The target is a bacterial thioredoxin-dependent peroxiredoxin.

Target sequence: MAQVQLKPGDQAPDFETLDENNQKVRLSDFRGKKVVLYFYPKDETRGCTVQACGFRDSYPQVQEKNAVVLGVSPDDAESHKAFKANHELPFPLLVDTDHAIHDLYGTWGERKRPDSDETFMGVLRSHFVIDEDGKVVDAKYRVAPEESPELSIGAL

Starting minibinder sequence: SEEFFEFLRILRDYVKKEKDKAEAYLERVGYKDKEATERFIRLRALYRELDYILQNRDNIEQDDLDDLDNFEDLIDEFYDPAYEEYKRRNQ

The predicted pose of the binder on its target:
């Protein structure tokens, strides 16, 4: 079965899930604003912390562009709440424990271990910049943690 | 393994040279060249990740190593010359 791979011009798939406070969030709630939607493997790992903190540190620039950031991982709301508090993240973290949203965006897939020939299934670290009408204007699959915030903001 | 980390040191050296070259170019022409700026950002990120792994090898977690797969296309650019250098050093 072919993997979903969004590109600029595509309509960003809508979804509904819970944030770190168990409050409902739909992507379509953000029409009228730009959205940086990013996917990361797991709360509190170094790479995921670097990515999240990069968005935190740049958040004034995000707000200046009439944008919001939404982070997505398979972790539950309790994990997200702690991660958000521990690093003072000013944006929602969304729950996707069954990979349903990952599947819509094509961000669950095969990864390679660099120190062996092993592969495993996991989150493809990604970000998507979505315009005020819900259309993708930038889609980057397999982004590194440090580069992701800078590249996202550059596409706003 | 020791062989893996030796290869990473060689790779870091090649990436640093390209990172410094990209930076020098952007300083001459200004950071208005979007493609060149994105390439520099990616090279800098790869260099810093390799440097972190090498400086912390005794405590490095698998998650940190696995993030190198985000750079597969960029690493492929340097793989052959780095591997030939690795082989030359280990004759």
């Amino acid at each position: 079965m072919a993997q979903v791979q969004l590109k600029p011009g595509d309509q960003a798939p809508d979804f509904e899930t819970l944030d770190e406070n168990n409050q409902k969030v739909r992507l379509s709630d953000f029409r009228g604003k730009k959205v940086v939607l990013y996917f990361y493997p797991k709360d509190e790992t170094r790479g995921c912390t670097v990515q999240a903190c990069g968005f935190r540190d740049s958040y004034p620039q995000v707000q200046e562009k009439n944008a919001v950031v939404l982070g997505v991982s398979p972790d539950d709301a309790e994990s997200h709440k702690a991660f958000k508090a521990n690093h003072e993240l000013p944006f929602p973290l969304l729950v996707d424990t069954d990979h349903a949203i990952h599947d819509l965006y094509g961000t669950w897939g095969e990864r390679k271990r660099p120190d062996s020939d092993e592969t495993f299934m996991g989150v493809l670290r990604s970000h998507f910049v979505i315009d005020e009408d819900g259309k993708v204007v930038d889609a980057k699959y397999r982004v590194a943690p440090e580069e992701s915030p800078e590249l996202s903001i550059g596409a706003l | 393994s020791e062989e893996f980390f030796e290869f990473l040191r060689i790779l870091r050296d090649y990436v640093k040279k390209e990172k410094d070259k990209a930076e020098a170019y952007l300083e001459r022409v200004g950071y208005k060249d979007k493609e060149a700026t994105e390439r520099f950002i990616r090279l800098r990120a790869l260099y810093r990740e390799l440097d972190y792994i090498l400086q912390n090898r005794d405590n490095i977690e698998q998650d940190d190593l696995d993030d190198l797969d985000n750079f597969e296309d960029l690493i492929d650019e340097f793989y052959d010359p780095a591997y030939e250098e690795y082989k030359r050093r280990n004759q």

All structures and outcomes here are predicted rather than measured, so real binding may differ.

## Variant 1: D80E

D80E, in the binder's third helix, is predicted to leave binding essentially unchanged. Neither aspartate nor the longer glutamate makes a consistent contact with the target, which probably explains the tolerance. The starting design remains the template, the best design so far, on which each new variant is built.

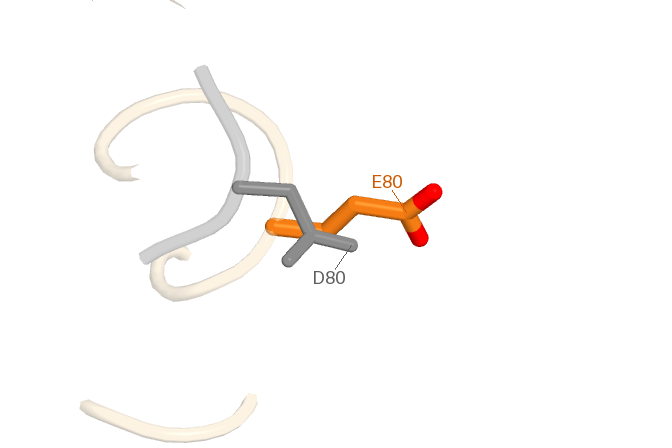
D80E, with the old side chain gray and the new one orange; target residues, blue in close-ups, are too distant to appear here. Only one of the repeated predictions is pictured each time, with dashes for its possible hydrogen bonds; some don't hold up in repeat predictions, and the text doesn't count them.

## Variant 2: R48H

R48H, in helix 2, is predicted to strengthen binding. The binder's Arg48 lies against target Glu146 and forms a salt bridge with it. Histidine keeps the packing but makes a hydrogen bond instead, and binder Ala45 now touches Glu146 too. The compact ring may let the helix settle more snugly. This variant becomes the template.

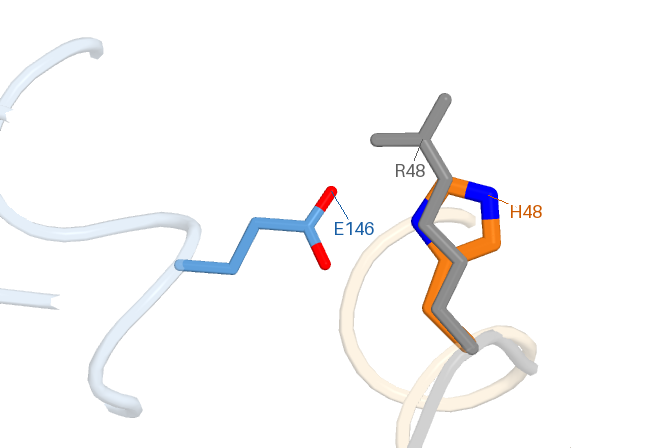
R48H beside target Glu146.

## Variant 3: E38Q and D67Y

Together, E38Q in helix 2 and D67Y in helix 3 are predicted to weaken binding greatly. In the template, Glu38 pairs with target Lys140 and touches Leu151, while Asp67 pairs with target Arg125 and touches Pro145. The variant cannot be placed reliably on the target. Losing two acidic partners is a plausible cause, but neither substitution can be singled out.

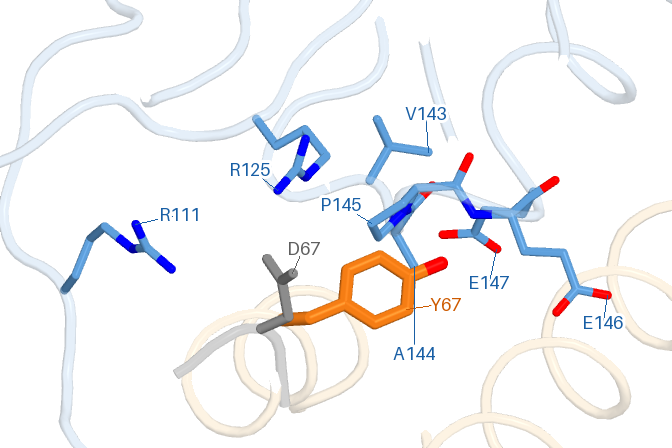
D67Y, overlaid on the template's pose, near target Arg111, Arg125 and Pro145.

## Variant 4: N70D

Weaker binding is predicted for N70D, in helix 3. Binder Asn70 rests against target Arg142, Val143 and Ala144. Aspartate trades the Arg142 contact for one with Arg125 and forms salt bridges to Arg111 and Arg125. These look favorable, so the contacts do not readily explain the loss.

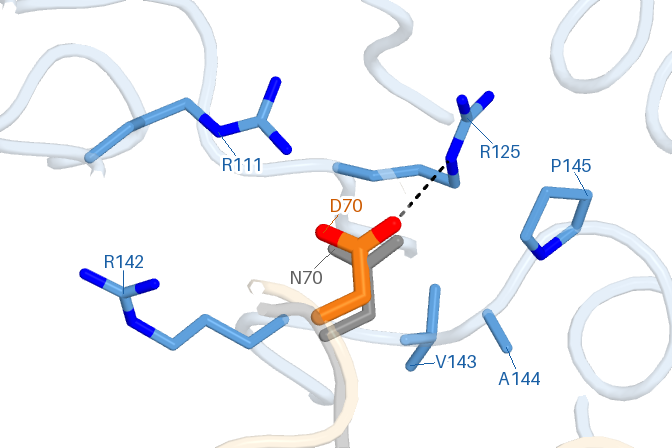
N70D among target Arg111, Arg125, Arg142, Val143 and Ala144.

## Variant 5: L68A

Trimming a helix 3 side chain with L68A is predicted to weaken binding. Both leucine and alanine touch target Pro114, but a methyl group offers the proline ring less nonpolar surface, a likely cost. Binder Asp66 also stops packing against target Arg113.

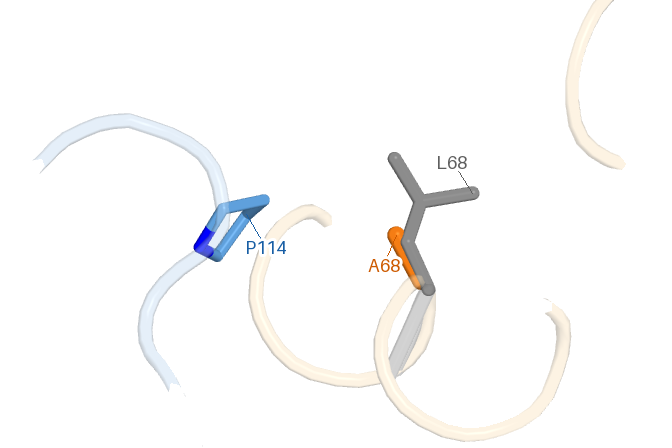
L68A beside target Pro114.

## Variant 6: D69E

With D69E, in helix 3, predicted binding stays about the same. Like aspartate, glutamate forms salt bridges to target Arg111 and Arg142 and a hydrogen bond to the Lys112 backbone. It adds packing against Lys112, while binder Glu38 loses its bridge to target Lys140 and binder Asp66 its backbone hydrogen bond with Arg111. Keeping the charge seems to preserve what matters most. The template retains Asp69.

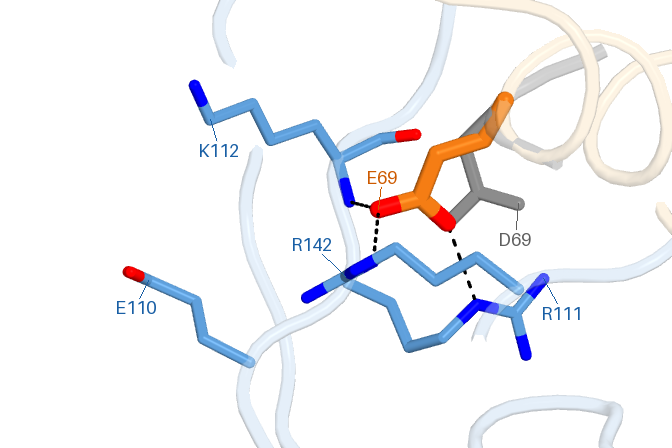
D69E with target Arg111, Lys112 and Arg142.

## Variant 7: D69Q

D69Q, at the same position, is predicted to weaken binding. Glutamine packs against target Arg111 and Lys112 and keeps the hydrogen bond to the Lys112 backbone, but its neutral amide forms neither salt bridge. Since the similarly sized glutamate is tolerated, the missing charge is the likely cause.

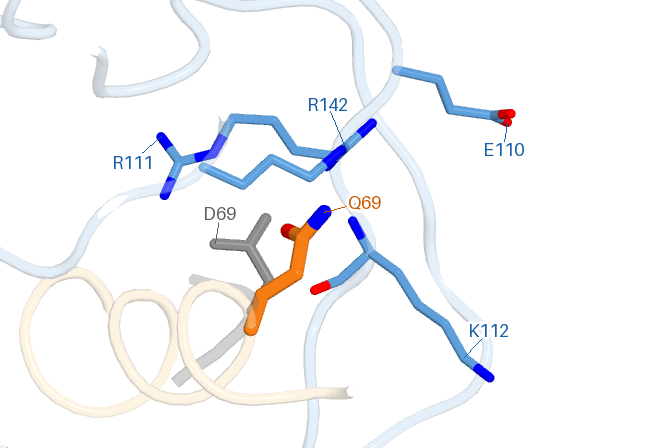
D69Q with target Arg111, Lys112 and Arg142.

## Variant 8: A45Y

In helix 2, A45Y is predicted to weaken binding sharply. Alanine touches only target Glu146, whereas tyrosine also reaches Glu147 and hydrogen-bonds to Glu150. However, binder His48 loses its hold on Glu146, binder Ile41 leaves Glu147, and binder Glu49 ends up near the like-charged Glu146. The bulky ring apparently gains its contacts at its neighbors' expense.

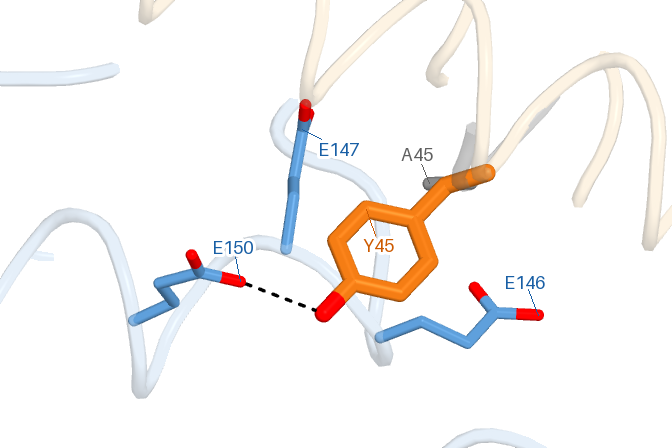
A45Y against target Glu146, Glu147 and Glu150.

## Variant 9: L68V

L68V, in helix 3, is predicted to weaken binding. Valine fails to maintain leucine's contact with target Pro114, and binder Asp66 again loses its packing against target Arg113. Taken with L68A, this suggests that nonpolar character is insufficient without leucine's reach.

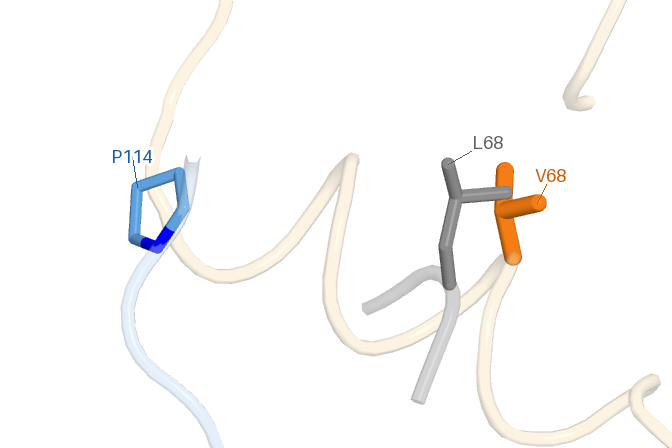
L68V near target Pro114.

## Variant 10: D64W

The helix 3 substitution D64W is predicted to weaken binding. Both side chains lie against target Arg46. Binder Tyr52 gains a hydrogen bond to Arg46 and binder Asp63 a contact with target Thr45, but binder Asp66 no longer packs against target Arg113. A small acid may simply suit this basic neighborhood better than a large aromatic ring.

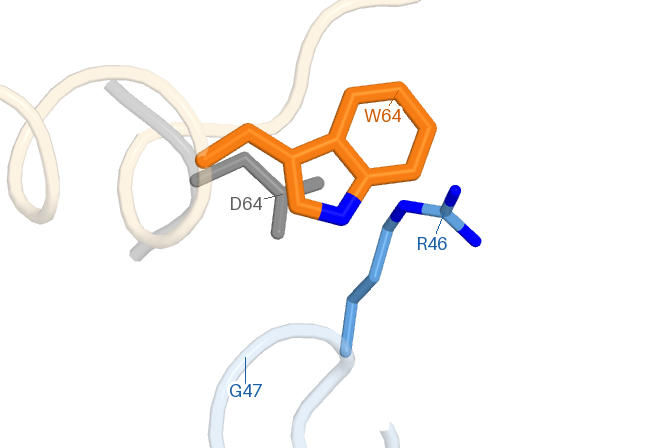
D64W beside target Arg46 and Gly47.

## Variant 11: N70D and F78L

Combining N70D and F78L, both in helix 3, is predicted to strengthen binding. Binder Asp70 exchanges asparagine's contact with target Arg142 for packing and a salt bridge with Arg125. Target Arg142 gains a salt bridge from binder Glu72 and a hydrogen bond to its backbone from binder Arg42.

Because N70D alone is unfavorable on the same template, F78L makes the difference, at least alongside Asp70. Neither Phe78 nor Leu78 consistently touches the target, so the effect is presumably indirect, perhaps through the binder's own packing. Both substitutions join R48H in the template.

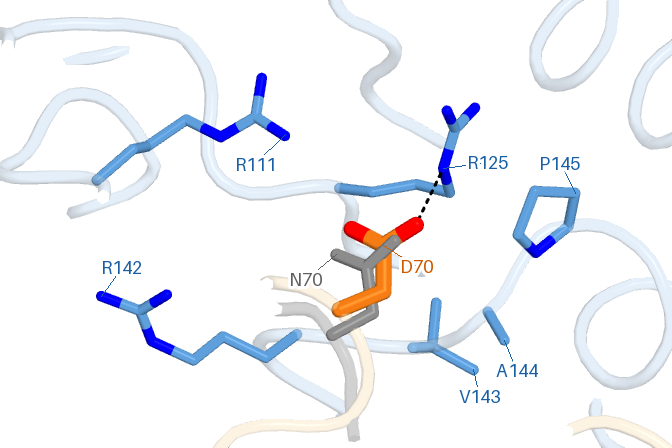
N70D among target Arg125, Arg142, Val143 and Ala144.

## Variant 12: H48S and D69E

Much weaker binding is predicted when H48S in helix 2 accompanies D69E in helix 3. Serine only grazes target Arg46 and Glu146, losing histidine's hydrogen bond, while Glu69 keeps aspartate's interactions. The binder's Glu38 loses its link to target Lys140, and its Arg42 and Glu72 lose theirs to target Arg142. The contacts cast suspicion on H48S, but neither substitution is tested alone on this template.

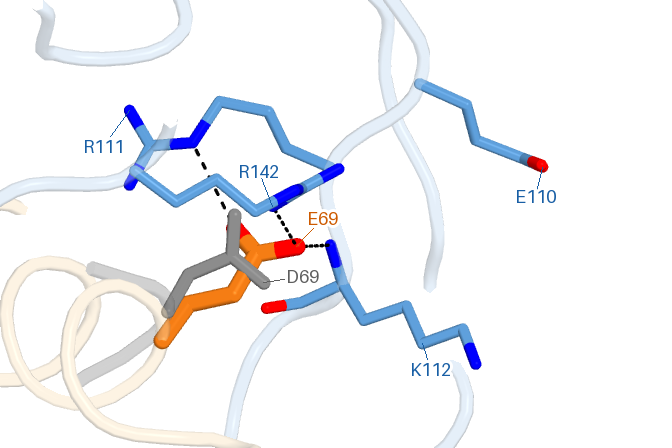
D69E near target Glu110, Arg111, Lys112 and Arg142.

## Variant 13: H48R

Restoring the original helix 2 residue with H48R is predicted to weaken binding. A salt bridge to target Glu146 replaces the hydrogen bond, and binder Ala45 loses contact with that glutamate. This mirrors variant 2 and supports the idea that fit matters more than charge at this position.

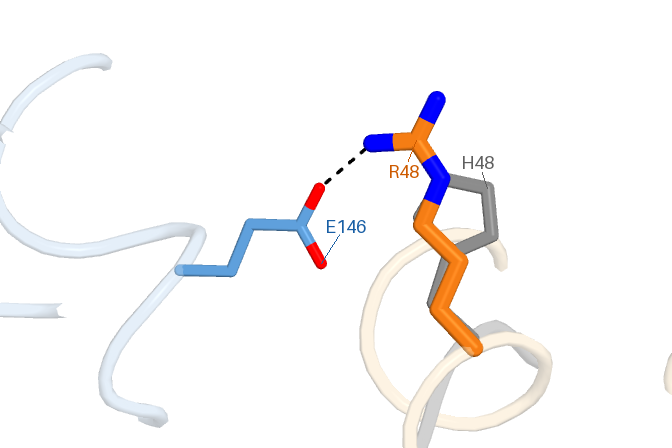
H48R beside target Glu146.

## Variant 14: D69I

D69I, in helix 3, is predicted to weaken binding severely. No dependable bound arrangement emerges, so the new contacts are unknown. Isoleucine's branched, nonpolar side chain cannot replace aspartate's bonds to target Arg111, Arg142 and the Lys112 backbone, which probably contributes.

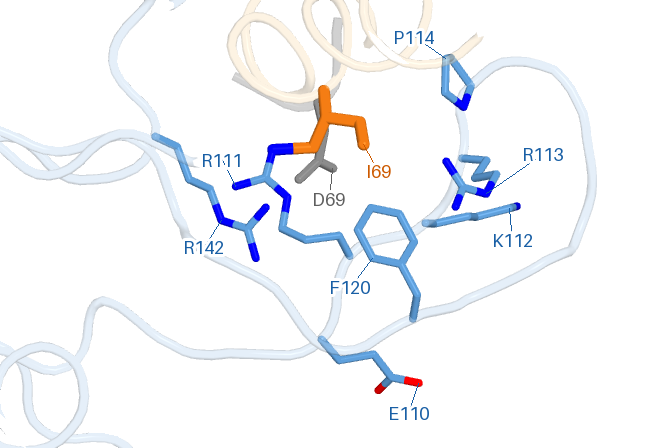
D69I amid target Arg111, Lys112, Pro114 and Arg142.

## Variant 15: F4Y and D69A

F4Y in helix 1, paired with D69A in helix 3, is predicted to weaken binding greatly. Binder Phe4 rests on target Pro114 and Asp115, which tyrosine merely brushes. Ala69 lacks aspartate's salt bridges and hardly reaches its partners. Binder Gln62 and Asp64 also lose packing against target Arg113 and Arg46, respectively. Either substitution, or both, could be responsible.

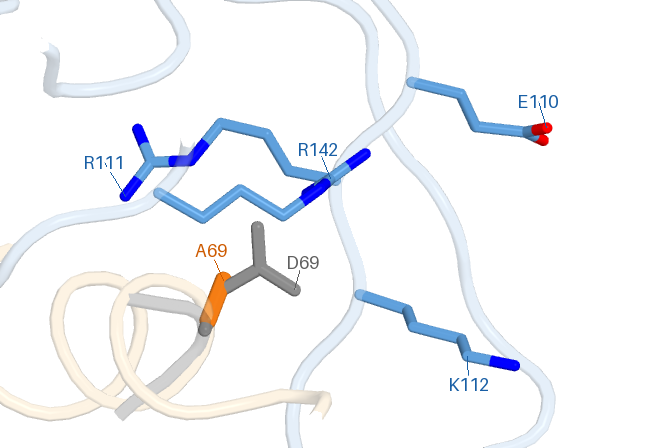
D69A with target Arg111, Lys112 and Arg142.

## Variant 16: R44K

A large drop in predicted binding follows R44K, in helix 2. Lysine retains arginine's salt bridge to target Glu150, although binder Asp69 loses its hydrogen bond to the target's Lys112 backbone. Arginine's longer reach and flat guanidinium group may position the binder better, but the contacts do not explain so large an effect.

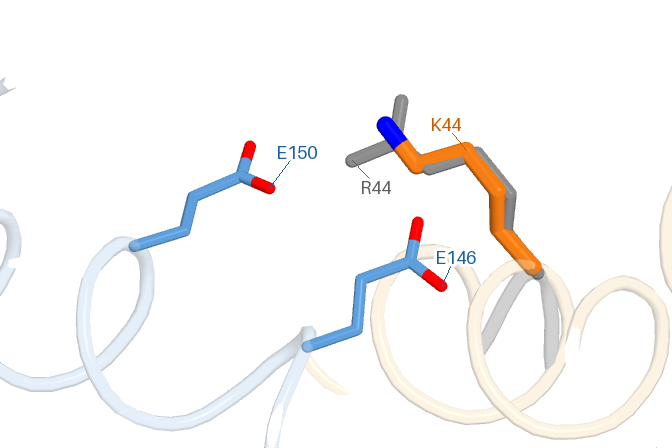
R44K near target Glu146 and Glu150.

## Variant 17: F71V

F71V, in helix 3, is predicted to strengthen binding. Valine touches target Ala144, as phenylalanine does. Binder Ala45, Asp67 and Asp69 gain packing against target Glu147, Pro145 and Lys112, respectively. Meanwhile, binder Arg42 lets go of target Arg142 and Glu147, and binder Glu49 of target Arg46. The smaller side chain may allow a better overall seating. This variant becomes the template.

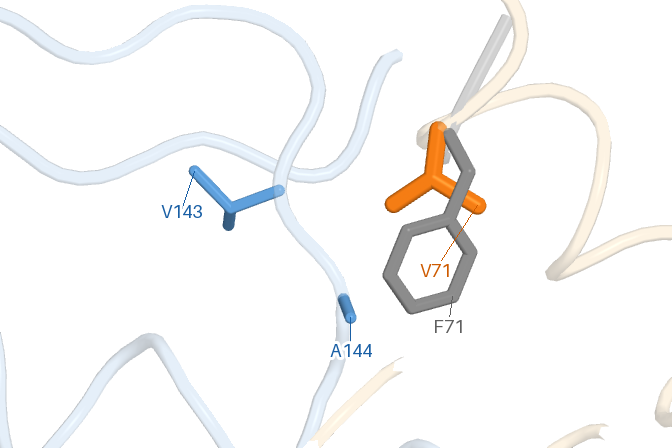
F71V beside target Val143 and Ala144.

## Variant 18: D69W

D69W, in helix 3, is predicted to weaken binding. Tryptophan gives up aspartate's network with target Arg111, Lys112 and Arg142 and lies against Pro114, which binder Leu68 no longer touches. The new nonpolar contact seems an incomplete replacement for those lost.

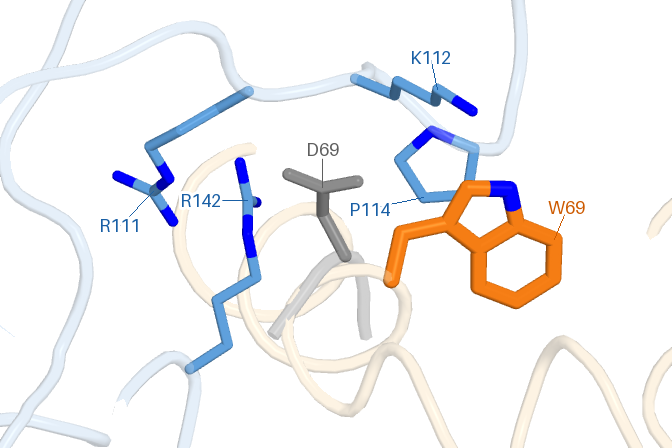
D69W with target Arg111, Lys112, Pro114 and Arg142.

## What the target wants from a binder

The best design is variant 17, carrying R48H, N70D, F71V and F78L. It is predicted to bind far more strongly than the starting design, with a confidently modelled interface.

Final sequence: SEEFFEFLRILRDYVKKEKDKAEAYLERVGYKDKEATERFIRLRALYHELDYILQNRDNIEQDDLDDLDDVEDLIDELYDPAYEEYKRRNQ

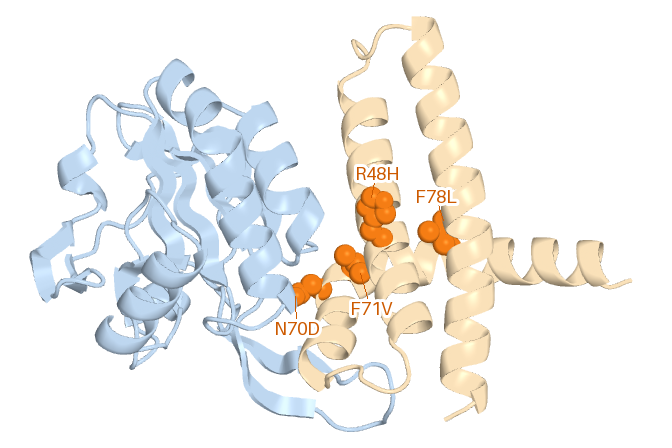
The final complex, with the target pale blue, the binder pale orange and the side chains changed from the start as orange spheres.

The predictions favor an acidic helix 3 facing the target's basic residues. Binder position 69 does best with a carboxylate, aspartate or glutamate, bridging target Arg111 and Arg142. Around it, binder Asp63, Asp66, Asp67 and Glu72 also form salt bridges, and Asp64 is preferred to tryptophan. Asp70 is favored only together with Leu78.

Along helix 2, they favor His48 against target Glu146, a small Ala45 beside it, and arginine rather than lysine at 44 for target Glu150. Nonpolar contacts complete the interface: binder Phe4 and Leu68 on target Pro114, binder Ile41 on target Leu151, and a compact binder Val71 on target Ala144.

They disfavor removing the charge at binder position 69, shortening Leu68, and adding aromatic bulk at 45 or 64. An extra salt bridge does not by itself improve predicted binding, so each side chain is best judged together with its effect on its neighbors.